Biochemist: The target is a glutamine amidotransferase domain-containing protein from Agromyces sp. Root81: MRRVVIVQHEDNAGIGRFAAPLEELGVTVTTVGPGIGVDVPEALGDVEGLIVLGGSPGPNDDGTAPWLPRVRGLIQEALDRELPYLGICLGGQLLAVVAGGTVEPVRIRPEIGLSEIETTAAGASDPLVGELPKQTRSMQWHFEEVTLLPPGSVSLMSSGSCPNQAFRVGSKAWGVQFHPEADATTAKSWATGDDAQLTRIGMTAEAVTAPFGLADPELDETWIPLLKRWVAFL

The starting binder is a nanobody, numbered sequentially along its chain: QVQLQESGGGLVQPGGSLRLSCAASGSTVSDMFIGWYRQPPGKQREWVATIQPGGETFYADSVKGRFAISRDNAKNTVYLQMNDLKPEDTAVYYCNAWAGDDRSWGQGTQVTVSS

Co-folded model of the target and the binder:
């Protein structure tokens, strides 16, 4: 029996393209978090894996996002029990913070929209990301980044603007800065919600979402297999 | 079509100072994410510092406290003030700019720190 808890922080930041594959593989999903109006539990319970999704808070914004201490507690439990973990954007940043890394505002530039990422030498032999091409594309939507990886972690992917696009803690806990789950509908929703922030950095909703609208088949082909590889750890 | 031209490199003794300039054309420096990178002999190019459109600045740990990035919007130029130079700062220094998703590089300027 493969049971997974998914933490969803916001209503427009769900599991996206991963929903159908999880159902097809027979994974029993329990979604928690303010994104669906369900309290984050204090403990994972009898489950085999944890996914934590993205959201607009930073990983230490407990004042405006009071559920985050509980999410960090669940991540610590997953690490202690050696459960498979996948953290996406905020979820990857939360993994870094829990395991002793540092998250800060982006140093070079924000990455917004469809852009290129590449696998590091260590990433080429990683069981989750090693099957990916050397270079591939993913949705990016982040204003913060992991600037110091947790001690003992392995850097797996990078981009020209963000050295730590993917990393692994231990053998089963992965964090990614990009959004393999996000589709064109998600991009439009985020562009609408972030219009003021995009304008401040010289971007428009139209420019950042336009390339993504034709990319869903490519992104499905790349990222659905990554989810299936993660499910194999359950 | 952003074009970048670096200047100000040269030979300097350890502990000395240099100021690099990056003159931009094709776009306004206050609208771009502009940074300095360097390539030490026999090594890969590495990030040094960035100034963002809002004026915030960021530095690699190896240069914090010794280097300062700034810009002059009227001259459309970005500067890197390098103080307390060390032999390990020897490299070709490149200016780099992001205008949206377009990345542009300058041709580089040599900095040599040697006694």
């Amino acid at each position: 029996m493969r049971r997974v808890v998914i933490v969803q922080h916001e209503d427009n930041a769900g599991i996206g393209r991963f929903a159908a594959p999880l159902e097809e593989l027979g994974v029993t999903v329990t979604t928690v978090g303010p994104g669906i109006g369900v309290d984050v539990p204090e403990a994972l319970g009898d489950v085999e894996g944890l996914i934590v999704l993205g959201g607009s808070p930073g990983p230490n914004d407990d004042g405006t996002a009071p559920w985050l201490p509980r999410v960090r507690g669940l991540i610590q439990e997953a690490l202690d029990r050696e459960l498979p973990y996948l953290g996406i954007c905020l979820g990857g940043q939360l993994l870094a913070v829990v395991a002793g890394g540092t998250v800060e505002p982006v140093r070079i530039r924000p990455e917004i929209g469809l852009s290129e990422i590449e696998t590091t030498a260590a990433g080429a032999s990683d069981p989750l990301v090693g099957e990916l091409p050397k270079q591939t594309r993913s949705m990016q939507w982040h204003f913060e980044e992991v600037t110091l990886l947790p001690p003992g972690s392995v850097s797996l992917m990078s981009s020209g603007s963000c050295p730590n696009q993917a990393f692994r803690v231990g053998s089963k806990a992965w964090g990614v800065q990009f959004h393999p789950e996000a589709d064109a509908t998600t991009a439009k929703s985020w562009a609408t919600g972030d219009d003021a922030q995009l304008t401040r950095i010289g971007m428009t909703a139209e420019a950042v979402t336009a390339p993504f609208g034709l990319a869903d088949p490519e992104l499905d082909e790349t990222w659905i297999p990554l989810l299936k590889r993660w499910v194999a750890f359950l | 079509q952003v074009q970048l031209q670096e200047s100000g490199g040269g030979l300097v003794q350890p502990g000395g100072s240099l100021r690099l300039s990056c003159a931009a054309s094709g776009s306004t420096v206050s609208d771009m994410f502009i940074g300095w990178y360097r390539q030490p002999p026999g090594k890969q190019r590495e990030w040094v510092a960035t100034i963002q459109p809002g004026g915030e600045t960021f530095y690699a740990d190896s240069v914090k406290g010794r280097f300062a990035i700034s810009r002059d919007n009227a001259k459309n130029t970005v500067y890197l003030q390098m103080n307390d130079l060390k032999p390990e700062d020897t490299a070709v220094y490149y200016c780099n700019a992001w205008a949206g998703d377009d990345r542009s590089w300058g041709q580089g300027t040599q900095v040599t720190v040697s006694s």

Structural biologist: All the structures and outcomes here are computed predictions, and none has been tested by experiment.

Biochemist: The first replacement is F33T, in CDR1. Is this variant predicted to bind more strongly than the starting design, our initial reference?

Structural biologist: No, it is predicted to bind far more weakly. The binder's Phe33 rests against the target's Arg109, Pro110 and Ile201, and with threonine the complex can no longer be modelled reliably. A short, polar side chain probably cannot cover that patch as a ring does.

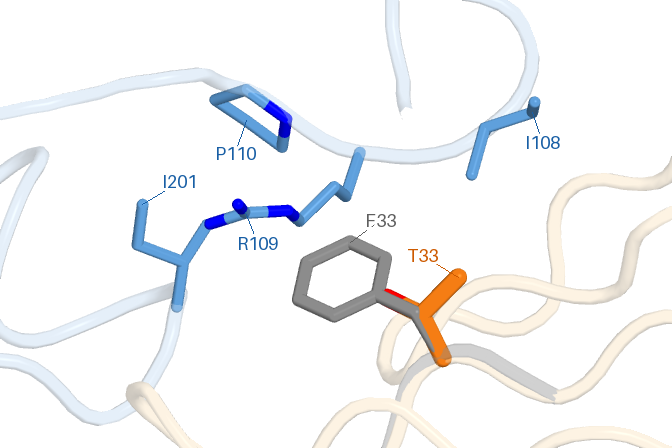
F33T is laid onto the reference pose near Arg109, Pro110 and Ile201, with the old side chain gray, the new one orange and target residues blue. Only one of the repeated predictions is pictured each time, with dashes for its possible hydrogen bonds; the discussion ignores those that don't recur across predictions.

Biochemist: Would F33I/D101S be expected to bind less well than the reference?

Structural biologist: Yes, much weaker binding is predicted, with no dependable placement. Isoleucine keeps position 33 hydrophobic but lacks the flat ring, while serine removes the salt bridge from Asp101, in CDR3, to the target's Arg109. Either loss could be responsible.

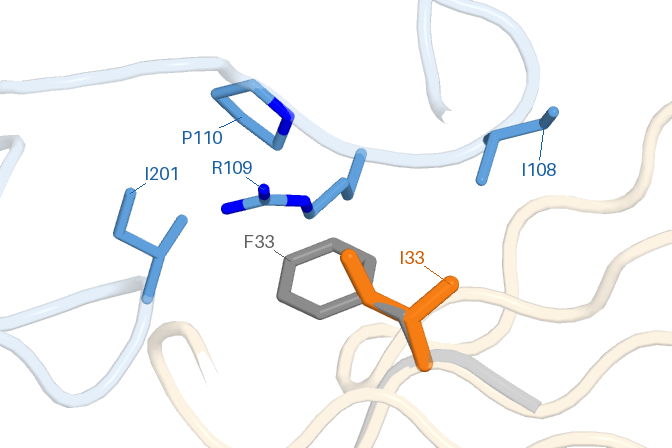
F33I is overlaid on the reference pose beside the target's Arg109, Pro110 and Ile201.

Biochemist: Does G100L, in CDR3, leave predicted binding unchanged?

Structural biologist: No, predicted binding falls steeply, and the binder finds no convincing pose. Gly100 only brushes the target's Arg109, so lost contacts explain little. The loop may need glycine's backbone freedom, or have no room for a side chain there.

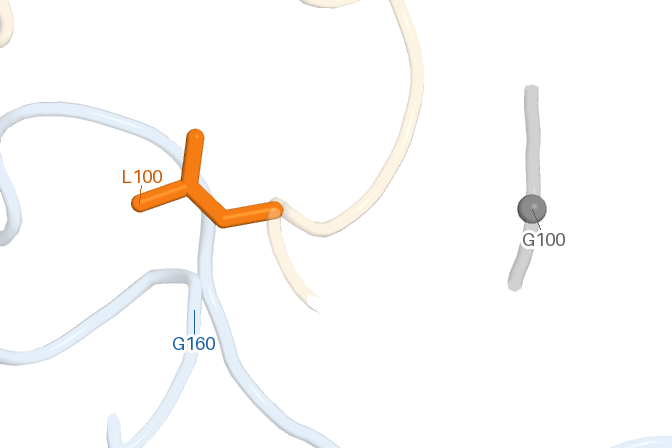
G100L is laid onto the reference pose with the target's Gly160.

Biochemist: Is F33G/G100N expected to gain affinity?

Structural biologist: No, predicted affinity drops sharply, leaving no trustworthy complex. Glycine strips away the ring that covers the target's Arg109, Pro110 and Ile201, and asparagine adds a side chain at position 100. Both positions have already proved sensitive, so the blame cannot be divided.

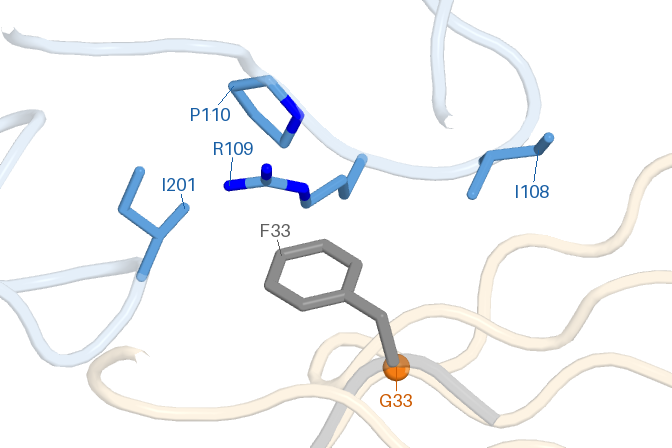
F33G is overlaid on the reference pose near the target's Arg109, Pro110 and Ile201.

Biochemist: Does F58S, in CDR2, hold the target more tightly in the prediction?

Structural biologist: Seemingly not; its modelled grip loosens. Phe58 lies against the target's Arg107, which serine hardly reaches. The binder's Gln52 loses its hydrogen bonds to the backbone of Val106 and Arg107, and its Trp47 trades packing on Ile108 for a hydrogen bond to the Arg107 backbone. New contacts, from the binder's Tyr37 to Ile108 and Trp98 to Gly160, apparently do not compensate. I infer that a ring against the arginine steadies this side of the interface.

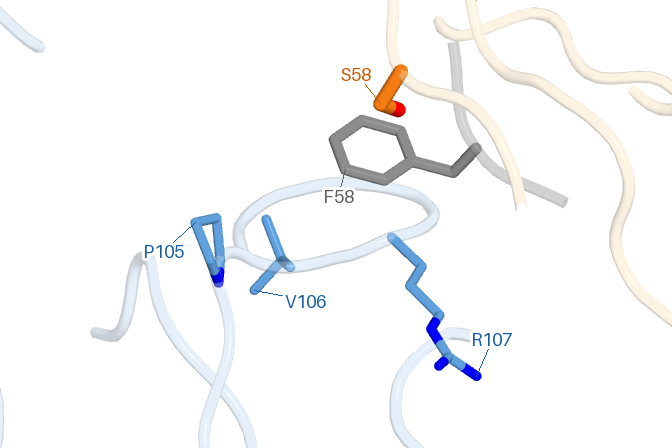
F58S is shown with the target's Pro105, Val106 and Arg107.

Biochemist: Is W98L, in CDR3, predicted to bind more strongly?

Structural biologist: No, it appears far weaker in the prediction, and its placement becomes uncertain. Trp98 leans on the target's Arg109. An indole offers arginine a broad, electron-rich face, which leucine cannot supply, so being hydrophobic is probably not enough here.

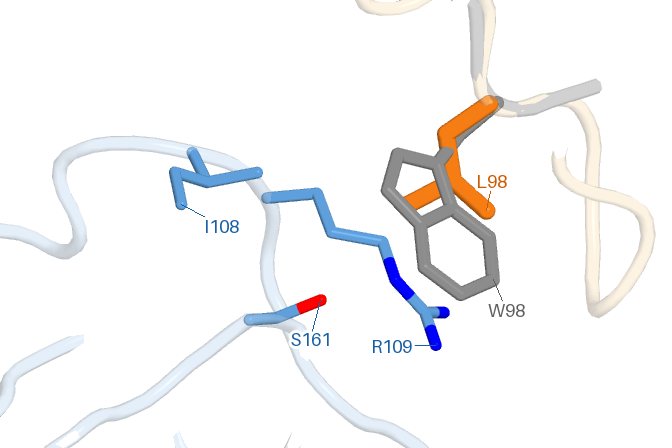
W98L is laid onto the reference pose beside the target's Ile108, Arg109 and Ser161.

Biochemist: Is weaker binding expected from F33G/Q52F?

Structural biologist: Yes, far weaker binding is predicted, again without a credible pose. Besides the lost ring at 33, phenylalanine at 52 in CDR2 has no side-chain group to reproduce Gln52's hydrogen bonds to the backbone of the target's Val106 and Arg107. This round does not separate the two effects.

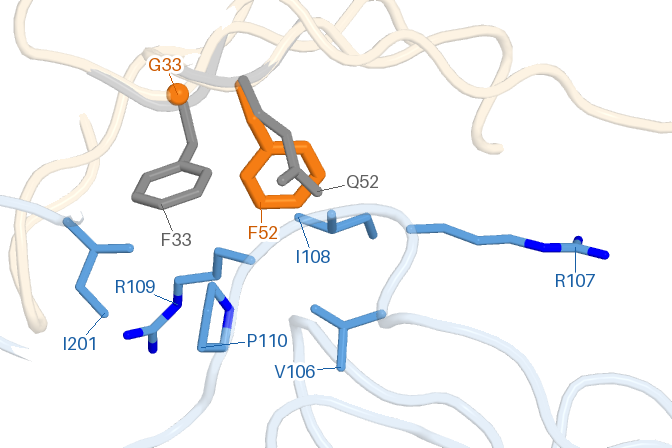
Q52F and F33G are overlaid on the reference pose with the target's Val106 to Pro110 and Ile201.

Biochemist: Does F58Y leave computed binding unchanged?

Structural biologist: No, computed binding goes up, and this variant becomes the reference. Tyr58 sits against the target's Arg107 just as phenylalanine does. Keeping the ring fits the result with serine, but no new contact explains the gain.

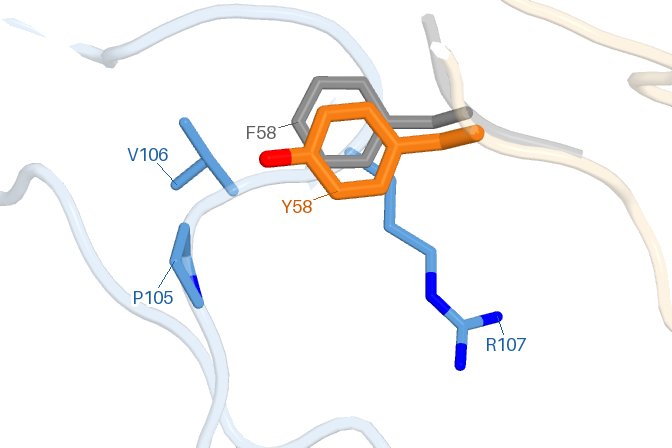
F58Y is shown beside the target's Pro105, Val106 and Arg107.

Biochemist: Is T28A, in CDR1, expected to raise affinity?

Structural biologist: No, predicted affinity is about the same. Neither threonine nor alanine makes lasting contact with the target, so the reference keeps Thr28.

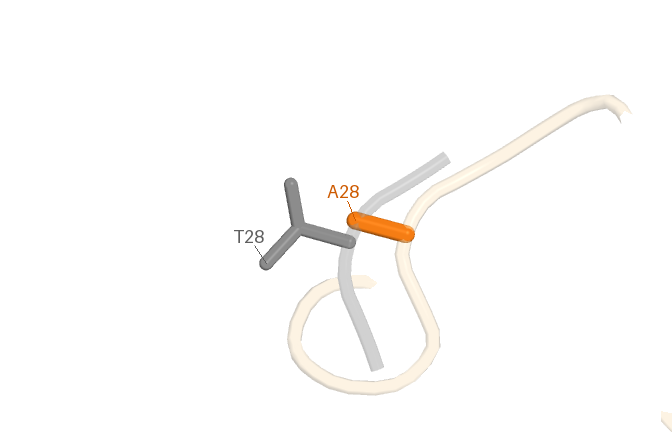
T28A is shown with no target residue close enough to draw.

Biochemist: Does the F33Y/R103E variant hold on more tightly in the prediction?

Structural biologist: Seemingly yes, by a large margin, and it becomes the reference. Tyr33 keeps the ring's contacts with the target's Arg109, Pro110 and Ile201. In CDR3, Arg103 only grazes the target's Gly160, whereas Glu103 forms a salt bridge with Arg109, taking over from the binder's Asp101. The binder's Asn96 now hydrogen bonds to Arg109, its Trp98 reaches Pro110, and its Gly100 makes a backbone-to-backbone hydrogen bond with Ile201. Reversing a positive charge near an arginine makes chemical sense, though this round alone cannot credit either replacement.

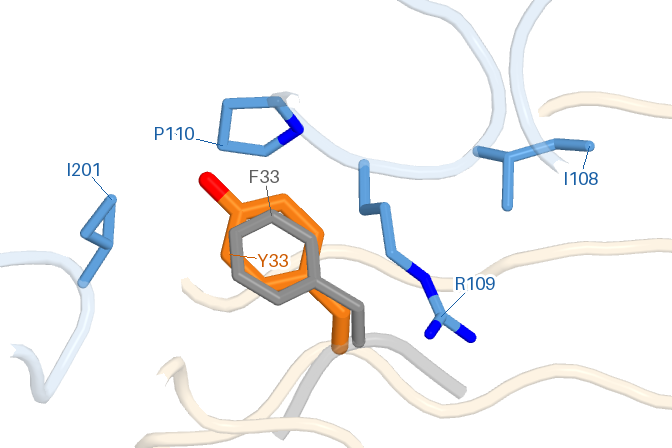
F33Y is shown with the target's Ile108, Arg109, Pro110 and Ile201.

Biochemist: Is Y33F/Y58F predicted to bind more strongly?

Structural biologist: No, it appears comparable, so the tyrosines stay. Phe33 still covers the target's Arg109, Pro110 and Ile201, and Phe58 still meets Arg107. This variant is simply the starting design plus R103E, which points to Glu103 as the main source of the large predicted gain. The two hydroxyls together seem to add little in this background, despite the earlier benefit of F58Y.

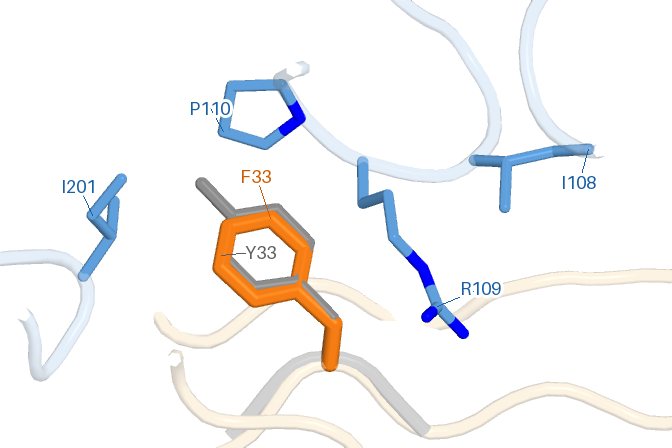
Y33F is shown beside the target's Ile108, Arg109, Pro110 and Ile201.

Biochemist: Would Y33R/G100K be expected to bind less well than the reference?

Structural biologist: Yes, much weaker binding is predicted, and the binder shifts on the target. Arg33 leaves the ring's patch to touch the target's Pro105 and hydrogen bond to the backbone of Val106, Arg107 and Ile108. Lys100 loses glycine's backbone bond to Ile201 and just skims the target's Asp61. The binder's Trp47 lets go of Arg107, Thr50 of Ile108 and Gln52 of Val106, while its Tyr37, Thr50 and Trp98 find other contacts. Added positive charge plausibly suits this arginine-rich loop poorly, but losing the ring or the glycine could also account for it.

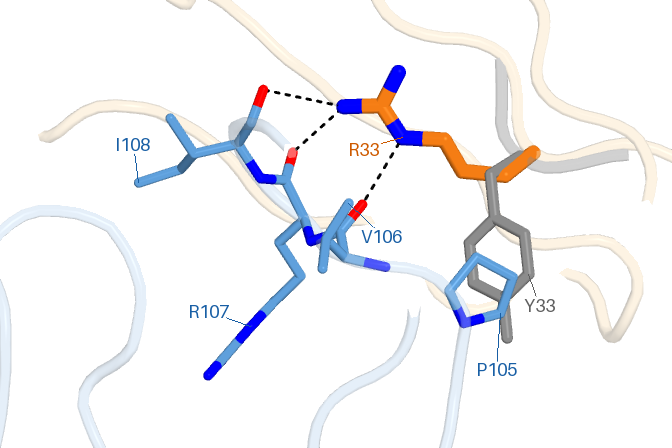
Y33R is shown with the old binder laid onto the new pose, near the target's Pro105 to Ile108.

Biochemist: Does T50K/N96D leave predicted binding where it is?

Structural biologist: No, predicted binding goes down drastically, and no reliable pose emerges. Thr50, in CDR2, nestles against the target's Ile108, where a long, charged lysine is probably a poor fit. Asn96 hydrogen bonds to the target's Arg109, and aspartate might in principle pair with it too, but its effect cannot be read separately.

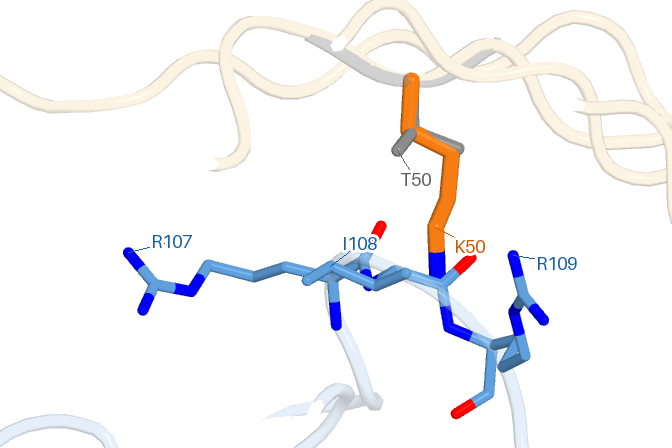
T50K is overlaid on the reference pose beside the target's Arg107, Ile108 and Arg109.

Biochemist: Is Q52M/E103Q expected to gain affinity?

Structural biologist: No, predicted affinity is greatly reduced, and the binder cannot be placed with confidence. Methionine lacks the amide that Gln52 offers the backbone of the target's Val106 and Arg107, and glutamine at 103 lacks the charge for a salt bridge with Arg109. Either may be costly.

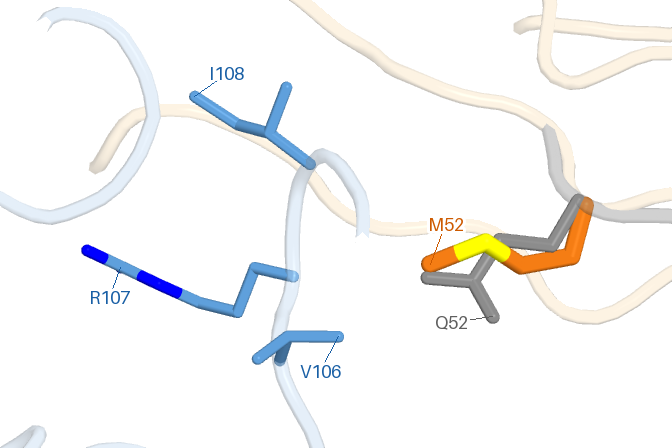
Q52M is laid onto the reference pose near the target's Val106, Arg107 and Ile108.

Biochemist: Does A99L/D101L, in CDR3, hold the target more tightly in the prediction?

Structural biologist: Seemingly yes, and it becomes the reference. Ala99 scarcely meets the target's Ile201 and Gly202, while Leu99 settles against both. Leu101 keeps Asp101's backbone-to-backbone hydrogen bond with Gly202, and exchanges a hydrogen bond to the backbone of the target's Thr204 for packing against Met203 and Ala207. The leucines likely suit this nonpolar surface, and Glu103 has already freed position 101 from pairing with Arg109. Neither leucine is tested alone.

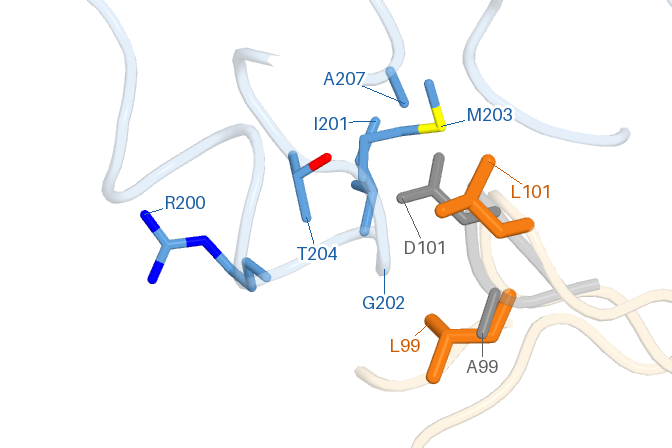
A99L and D101L are shown with the target's Arg200 to Thr204 and Ala207.

Biochemist: Which design comes out best overall?

Structural biologist: That last one, carrying F33Y/F58Y/A99L/D101L/R103E, is predicted to bind far better than the start, with a confidently modelled interface: QVQLQESGGGLVQPGGSLRLSCAASGSTVSDMYIGWYRQPPGKQREWVATIQPGGETYYADSVKGRFAISRDNAKNTVYLQMNDLKPEDTAVYYCNAWLGLDESWGQGTQVTVSS

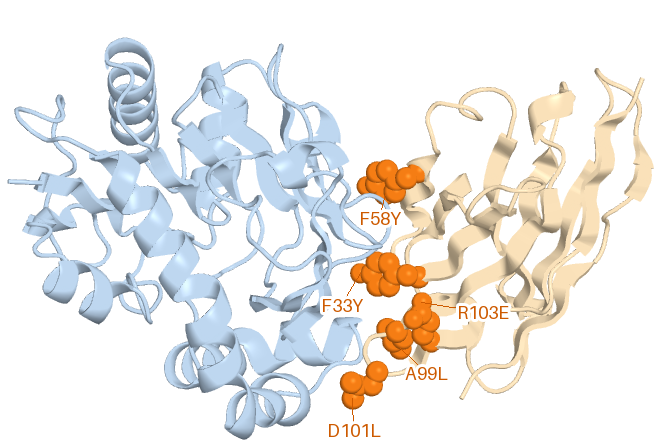
The whole final complex shows the target in pale blue, the binder in pale orange and side chains that differ from the start as orange spheres.

Biochemist: So what does this target want from a binder?

Structural biologist: The predictions favor a binder built around the target's loop from Val106 to Pro110. Its Arg109 is best met by an acidic side chain at binder position 103, tryptophan at 98 and an aromatic ring at 33, with Asn96 adding a hydrogen bond. Its Arg107 favors another ring at 58, and phenylalanine or tyrosine serves at both 33 and 58. The binder's Trp47 and Thr50 cover Ile108, and Gln52 bonds to the loop's backbone, though none of these is varied alone. Along the target's stretch from Ile201 to Ala207, the predictions favor leucines at 99 and 101 flanking Gly100. They weigh against non-aromatic residues at 33, 58 or 98, a side chain at 100 and, more tentatively, nonpolar residues at 52 or positive charge near the target's arginines.